# Fitting a minibinder to a BD-FAE-like domain

How can a small protein satisfy exposed backbone, greasy side chains and scattered charges all at once? That is the problem posed by this site on a BD-FAE-like domain-containing protein from Alphaproteobacteria. A strand needs hydrogen-bond partners, nonpolar groups need shelter from water, and charges need suitable neighbors. All complexes here are computer models, and all binding outcomes are predictions rather than measurements.

Target sequence: MRIIRSRAEQDGIQANKVMVMGFSAGGHVAGSLALKFDQSITPALDDVDARSAKPDLAVLMYPVVTMREPFRHQKSRENMIGLNPSAAAIAAYSLETNVRADAPPLFILHAGDDPAVPVENALMLYEAARRGKASVTLHLFEKGGHGFGLRGIAGTPLAIWPDLVLGWAQDKGFPKP

Starting binder, 72 residues: GEDEDEDEDENGATYDPVIIARPDRTTFIILRLVGDRLVEVLRREEPNPANLRASFLEFIEEYQRIRAEARR

This is the structural model for those sequences.
Amino acid sequence: MRIIRSRAEQDGIQANKVMVMGFSAGGHVAGSLALKFDQSITPALDDVDARSAKPDLAVLMYPVVTMREPFRHQKSRENMIGLNPSAAAIAAYSLETNVRADAPPLFILHAGDDPAVPVENALMLYEAARRGKASVTLHLFEKGGHGFGLRGIAGTPLAIWPDLVLGWAQDKGFPKP
Amino acid sequence: GEDEDEDEDENGATYDPVIIARPDRTTFIILRLVGDRLVEVLRREEPNPANLRASFLEFIEEYQRIRAEARR
């Protein structure tokens, strides 16, 4: 995040807006950038200025959110915190336990029939963001499965999701056409 | 297996889409993190706001292609 922000600041204009996106396990990455921006995420990144590491907007598409039973995505949990994680690691990597009032606006989208990442991941994060008084938007679709992106969505209700993202971003200060 | 979310490739790299809105253009970037090294693997510039939707869709399609290739 901080390298991205540094590139924008080299142009010398405060008007730059940085939106991060993540899909599935990448949604956990994007969500971590949004919610844990004042923590060192990787040793390779500069840890000097937590505020410059904060994205302006975060888009979480069918995200992995929780590391807790029963709704965790097992493979993602294993990859992130191992086979036998401590309770502390589970809490630290469960995004719904990390929501704070100064979080950037979050956009969350999920299909209710997702067989890989239970829709409760999106619901848990949305509820936590509401309780934490963070800006959050949630779009739930009855069907779509997991990992659809732009594939197989033409002529379905999911076809509008790129427009939902862009309209939301523009409402939050992104340029309009 | 192959039905998992494949945000990482076989070398532990991740791919992270980023969109930067600037006064004169919108920049679309895909970043690849390998170990402690961050490498830009795609960059698109869109100076015309009227084309933003089309550029965003192309960006998402390219992201999906890069992820699919990384899983192989």

The binder's first strand pairs with target K17, M19 and M21, while its helix lies against a largely nonpolar surface that includes target L150, W161, P162 and L166. Each mutant is made from the baseline, the best design so far, and compared with it. Target residues are always labeled as such; all others belong to the binder.

## The third strand

What does L38→Y do to the starting design? The mutant is predicted to bind more weakly and is set aside. L38 has no lasting contact with the target, whereas tyrosine reaches target T42 and L45. Added contact does not explain a loss, though the bulky ring or its polar hydroxyl may be awkward to accommodate.

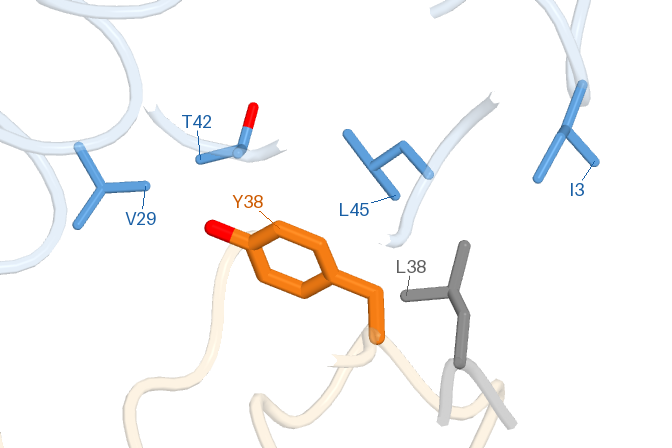
L38→Y near target V29, T42 and L45, with the old side chain in gray, the new one in orange and target residues in blue. The close-ups each come from a single predicted structure, whose polar contacts are dashed; the discussion ignores those that don't recur across predictions.

How does R43→S fare? It is expected to reduce affinity, so the baseline stays. Serine replaces a like-charge encounter with target R7 by a hydrogen bond, which looks attractive locally. However, the binder shifts, I19 loses target M21, and I20 loses target V18. Those nonpolar losses probably outweigh the relief of repulsion.

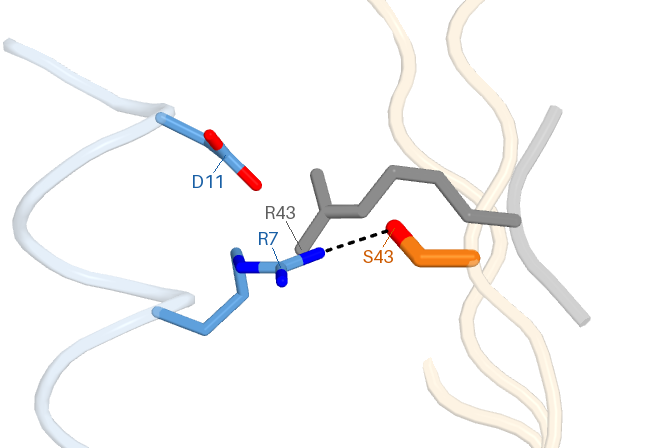
R43→S with target R7 and D11.

## The first strand and its surroundings

What follows from combining R22→M with P23→S? The pair is predicted to be neutral and is not kept. R22's salt bridge to target D11 disappears, and the binder adopts a different pose, with M22 pairing its backbone with target M19 and resting against target M19 and F174. In the following loop, proline grazes target A15 and N16, while serine grazes target K17, V18 and F174. One arrangement seems to be traded for a comparable one.

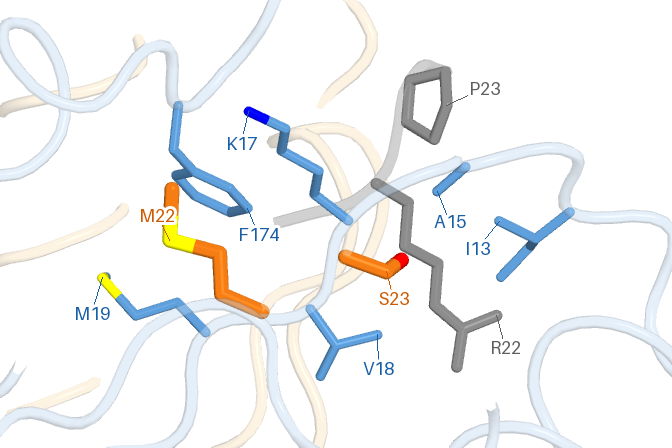
R22→M and P23→S near target K17, M19 and F174, with the old binder laid onto the new pose.

What is the effect of P17→L? It is predicted to boost binding, and this mutant becomes the baseline. Leucine keeps proline's backbone hydrogen bond and packing with target M21, and also reaches target F23. Next door, D16 gains contact with target G26 and a hydrogen bond to the backbone of target A30. A longer nonpolar side chain on a less constrained backbone plausibly seats this part of the strand better, even though I19 and I60 lose target M21 and P49 loses target P177.

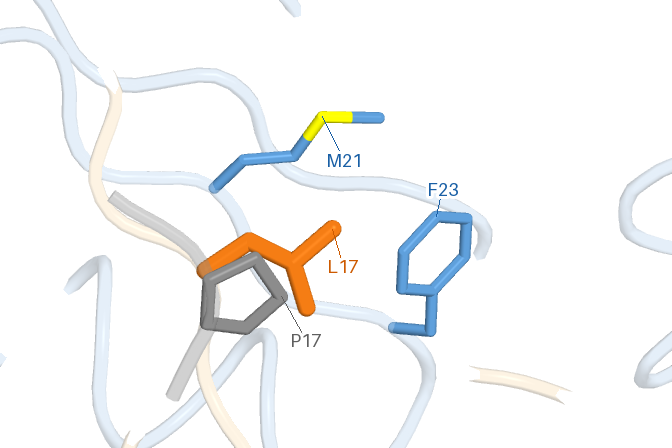
P17→L with target M21 and F23.

Does L52→S, in the helix, make a difference? Predicted affinity is about the same, and leucine stays. L52 only brushes target P175, whereas serine contacts target K176 and P177 and forms a backbone hydrogen bond with the latter. L38 also gains target L33. Contacts at the very end of the target chain may be too mobile to add much.

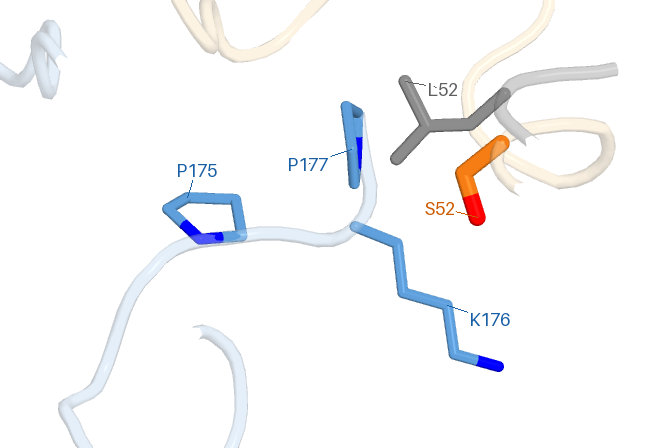
L52→S with target P175, K176 and P177.

Back on the strand, what about I19→L? This substitution is predicted to be neutral and is not adopted. Both isomers pair with the backbone of target M19 and lie against its side chain, and leucine adds target F174. The shared interactions seem to matter more than where the side chain branches.

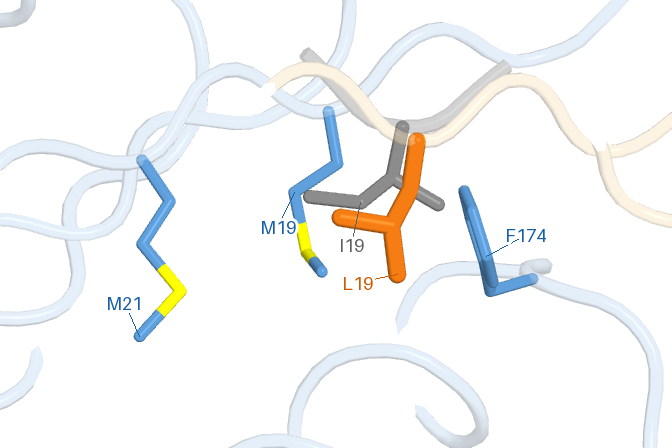
I19→L with target M19, M21 and F174.

What happens when E8→R accompanies Y15→V? The mutant is predicted to bind far more weakly and is discarded. E8, in the acidic opening loop, hydrogen-bonds to target N79, and Y15 lightly touches target G26; neither replacement holds a contact. The binder shifts, separating T14 from target A25 and D16 from target G26 and A30. Either the charge reversal or the loss of the ring could unseat this end of the strand, and the pair cannot tell us which.

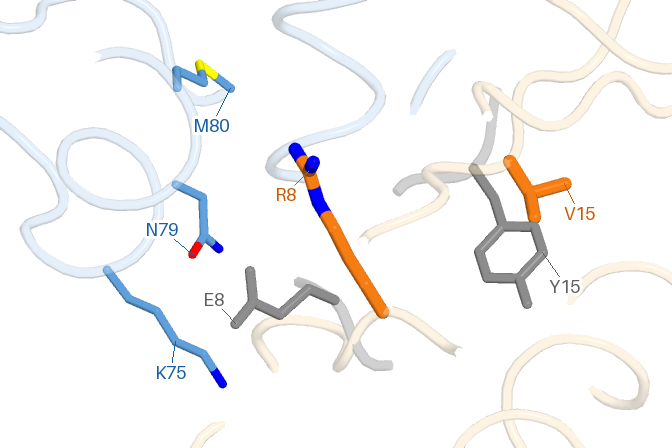
E8→R and Y15→V near target K75, N79 and M80.

## The face of the sheet

How do A21→D and L38→F perform together? They are expected to enhance affinity, and both join L17 in the baseline. D21 retains alanine's backbone pairing with target K17 and its packing with target F174 and P175, while adding a hydrogen bond to the backbone of target K176. L38 only skims target P43, but F38 settles against target V29, L33, P43, A44 and L45. As the pose shifts, R22 forms a salt bridge with target D49, L31 meets target V48, and L33 meets target P43, although T14 loses target A25.

Neither substitution can take the credit alone. Phenylalanine lacks tyrosine's hydroxyl and may suit this nonpolar patch better, but L38→Y was tested on a different baseline, so the comparison is only suggestive.

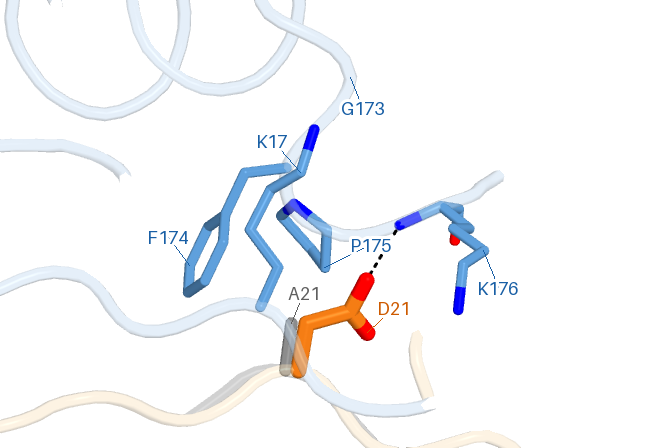
A21→D with target K17, F174, P175 and K176.

What comes of R22→Y with L52→M? Binding is predicted to be essentially unchanged, so neither is retained. R22 gives up target N16 and the salt bridge to target D49, and tyrosine lies instead against target A8, I13, Q14 and A15. Position 52 moves from target P175 to target L166. Meanwhile, D21 gains hydrogen bonds to target N16 as I20 loses touch with it. The new interactions may simply offset the old.

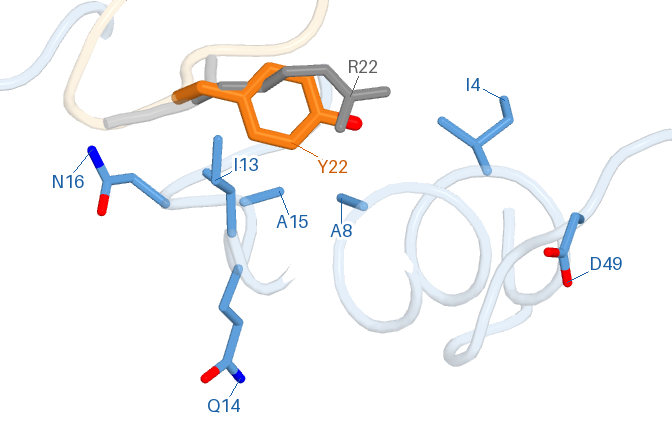
R22→Y with target A8, I13, Q14, A15, N16 and D49.

What does P23→N do just beyond the first strand? It is predicted to be strongly deleterious, and proline remains. Asparagine packs against target N16, which proline only grazes, but the binder shifts. Y15 gains target A25, V29 and M80, while D16 loses target V29 and A30 and L17 loses its backbone bond to target M21. Proline may help hold the loop in a shape that supports this pairing. The earlier P23→S mutant was predicted to be neutral, but it included R22→M and bound in another pose, so proline's value may depend on context.

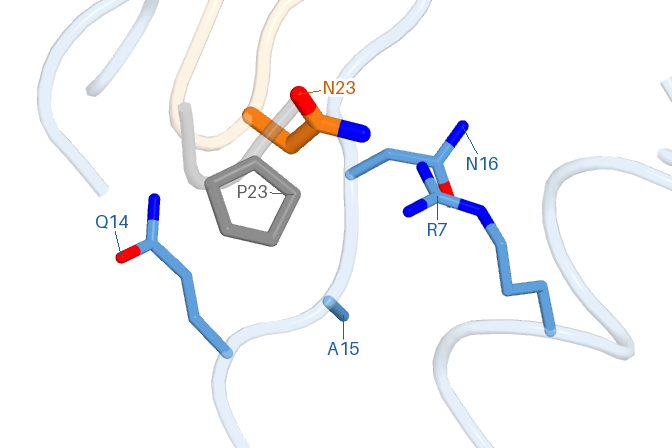
P23→N with target Q14, A15 and N16.

## The helix and the neighboring strand

How does the helix respond to L57→I? The predicted effect is neutral, and the baseline stands. Leucine touches target L150 and P162, while isoleucine keeps only the latter. E61 also loses target L150. These contacts appear dispensable, perhaps because I60 also lies against target L150.

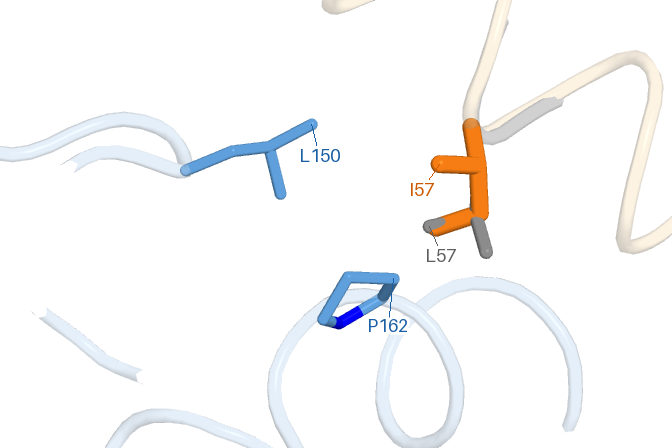
L57→I with target L150 and P162.

What results from L17→P together with D21→W? The pair is expected to reduce affinity sharply and is rejected. Proline loses leucine's backbone bond to target M21 and its packing with target M21 and F23, leaving a glancing contact with target G26. W21 keeps target F174 and P175 and adds target M19, L166 and A169, but gives up the bond to target K176 and pairs with target M19 instead of target K17.

The strand has thus slipped out of register. I19 loses its backbone partner and D16 loses target V29 and A30, while new contacts arise from D16 to target A25 and from V18 to target V20 and V29. Tryptophan's bulk may drive the slip, but proline is already disfavored at position 17, so either could contribute.

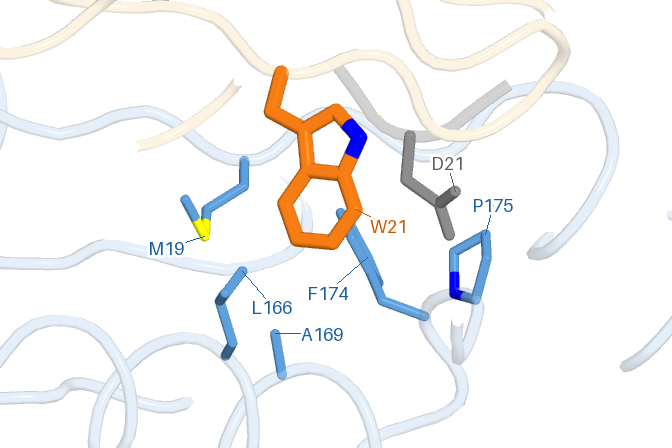
D21→W with target M19, L166, A169, F174 and P175, with the old binder laid onto the new pose.

What does I19→F change? Predicted binding holds about level, and isoleucine is retained. Phenylalanine preserves the backbone bond to target M19 and the packing with target M19 and F174, and extends to target M21. Together with I19→L, this suggests a position that accepts several hydrophobic shapes without rewarding extra size.

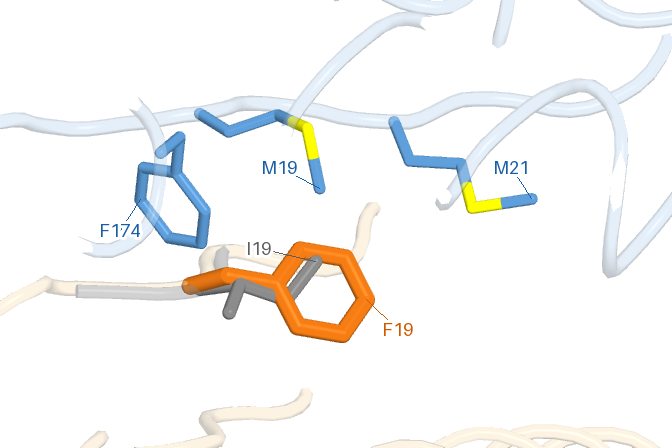
I19→F with target M19, M21 and F174.

How does T14→I combined with F56→L compare? The mutant is predicted to bind about as tightly as the baseline and is not carried forward. On the strand, T14 brushes target A25, G26 and V29, whereas isoleucine packs against target A25 and V29. In the helix, F56 spans target M21, P162, V165 and L166, but leucine reaches only the last. I19 picks up target M21, and L52 picks up target L166. Gains may mask losses here, so the ring is not shown to be expendable on its own.

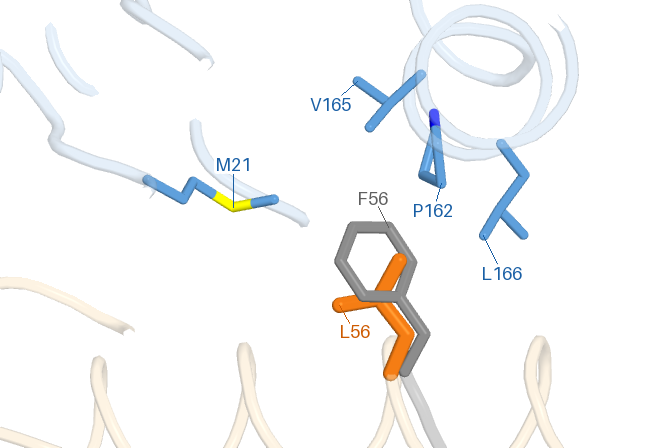
F56→L with target M21, P162, V165 and L166.

Farther along the helix, what is the effect of Y63→H? It is predicted to be neutral, leaving tyrosine in place. Both rings rest against target F23, and the mutant adds contacts from T14 to target A25 and from Q64 to target L150. A smaller, more polar ring apparently serves equally well.

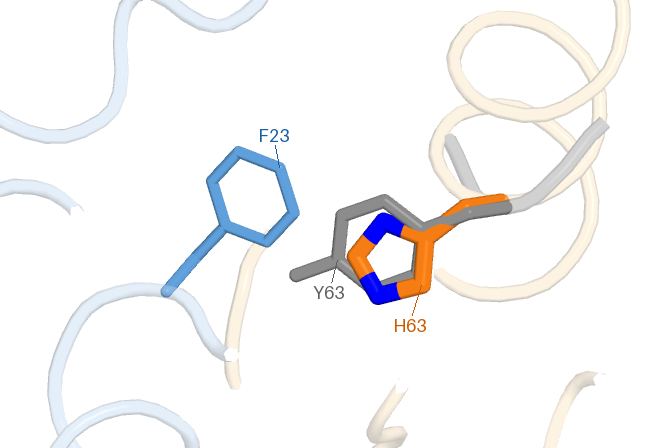
Y63→H with target F23.

And what of D16→E on the first strand? Affinity is expected to stay about the same, so aspartate is kept. Glutamate preserves the hydrogen bond to the backbone of target A30 and the packing with target V29 and A30, exchanging target G26 for target L33. Elsewhere, T14, L52 and R53 gain contacts, while I19 loses packing with target M19, L31 loses target V48, and R43 loses its salt bridge to target D49. Either acid seems able to supply the local bond.

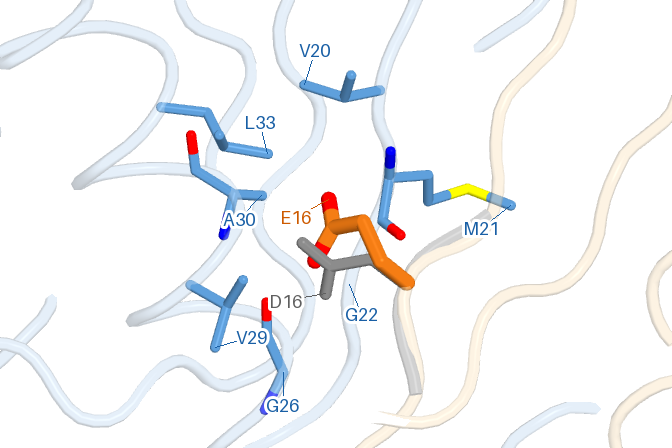
D16→E with target G26, V29, A30 and L33.

## The assembled interface

The best design carries P17→L, A21→D and L38→F. It is predicted to bind far more tightly than the starting binder, and its interface is modeled with confidence.

Final binder: GEDEDEDEDENGATYDLVIIDRPDRTTFIILRLVGDRFVEVLRREEPNPANLRASFLEFIEEYQRIRAEARR

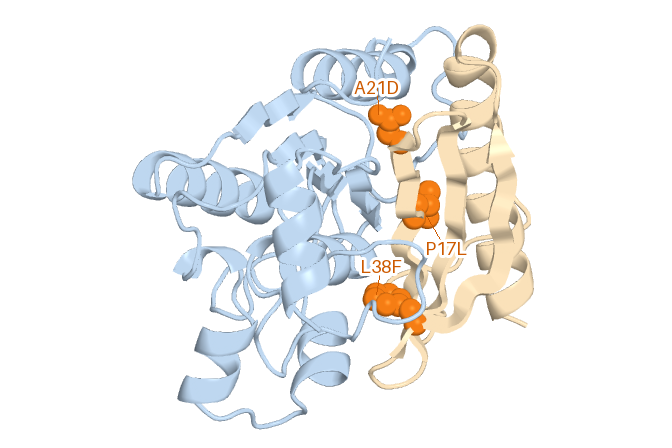
The whole final complex, with the target in pale blue, the binder in pale orange and side chains that differ from the start as orange spheres.

## What this target wants

The predictions favor a strand held in register, with binder positions 17, 19 and 21 paired to target M21, M19 and K17. Leucine is preferred to proline at 17, and position 19 accepts isoleucine, leucine or phenylalanine. Either acidic residue at 16 can bond to the backbone of target A30. Aspartate at 21 and phenylalanine at 38 are favored as a pair, the first bonding to the backbone of target K176 and the second covering the nonpolar patch around target V29, L33 and L45.

On the helix, the models place hydrophobic side chains at 56, 57 and 60 against the surface around target L150, W161, P162 and L166, and a ring at 63 against target F23. Position 52 is permissive. Salt bridges border the interface, linking R22 and R43 to target D49, R37 to target D47, R53 to target D163 and E4 to target R151, though their individual worth is not established.

The predictions argue against asparagine at 23, proline at 17 combined with tryptophan at 21, and E8→R combined with Y15→V. Tyrosine at 38 and serine at 43 are also disfavored in the starting design. Above all, they favor preserving the strand's backbone pairing and nearby packing over adding a local contact that displaces them.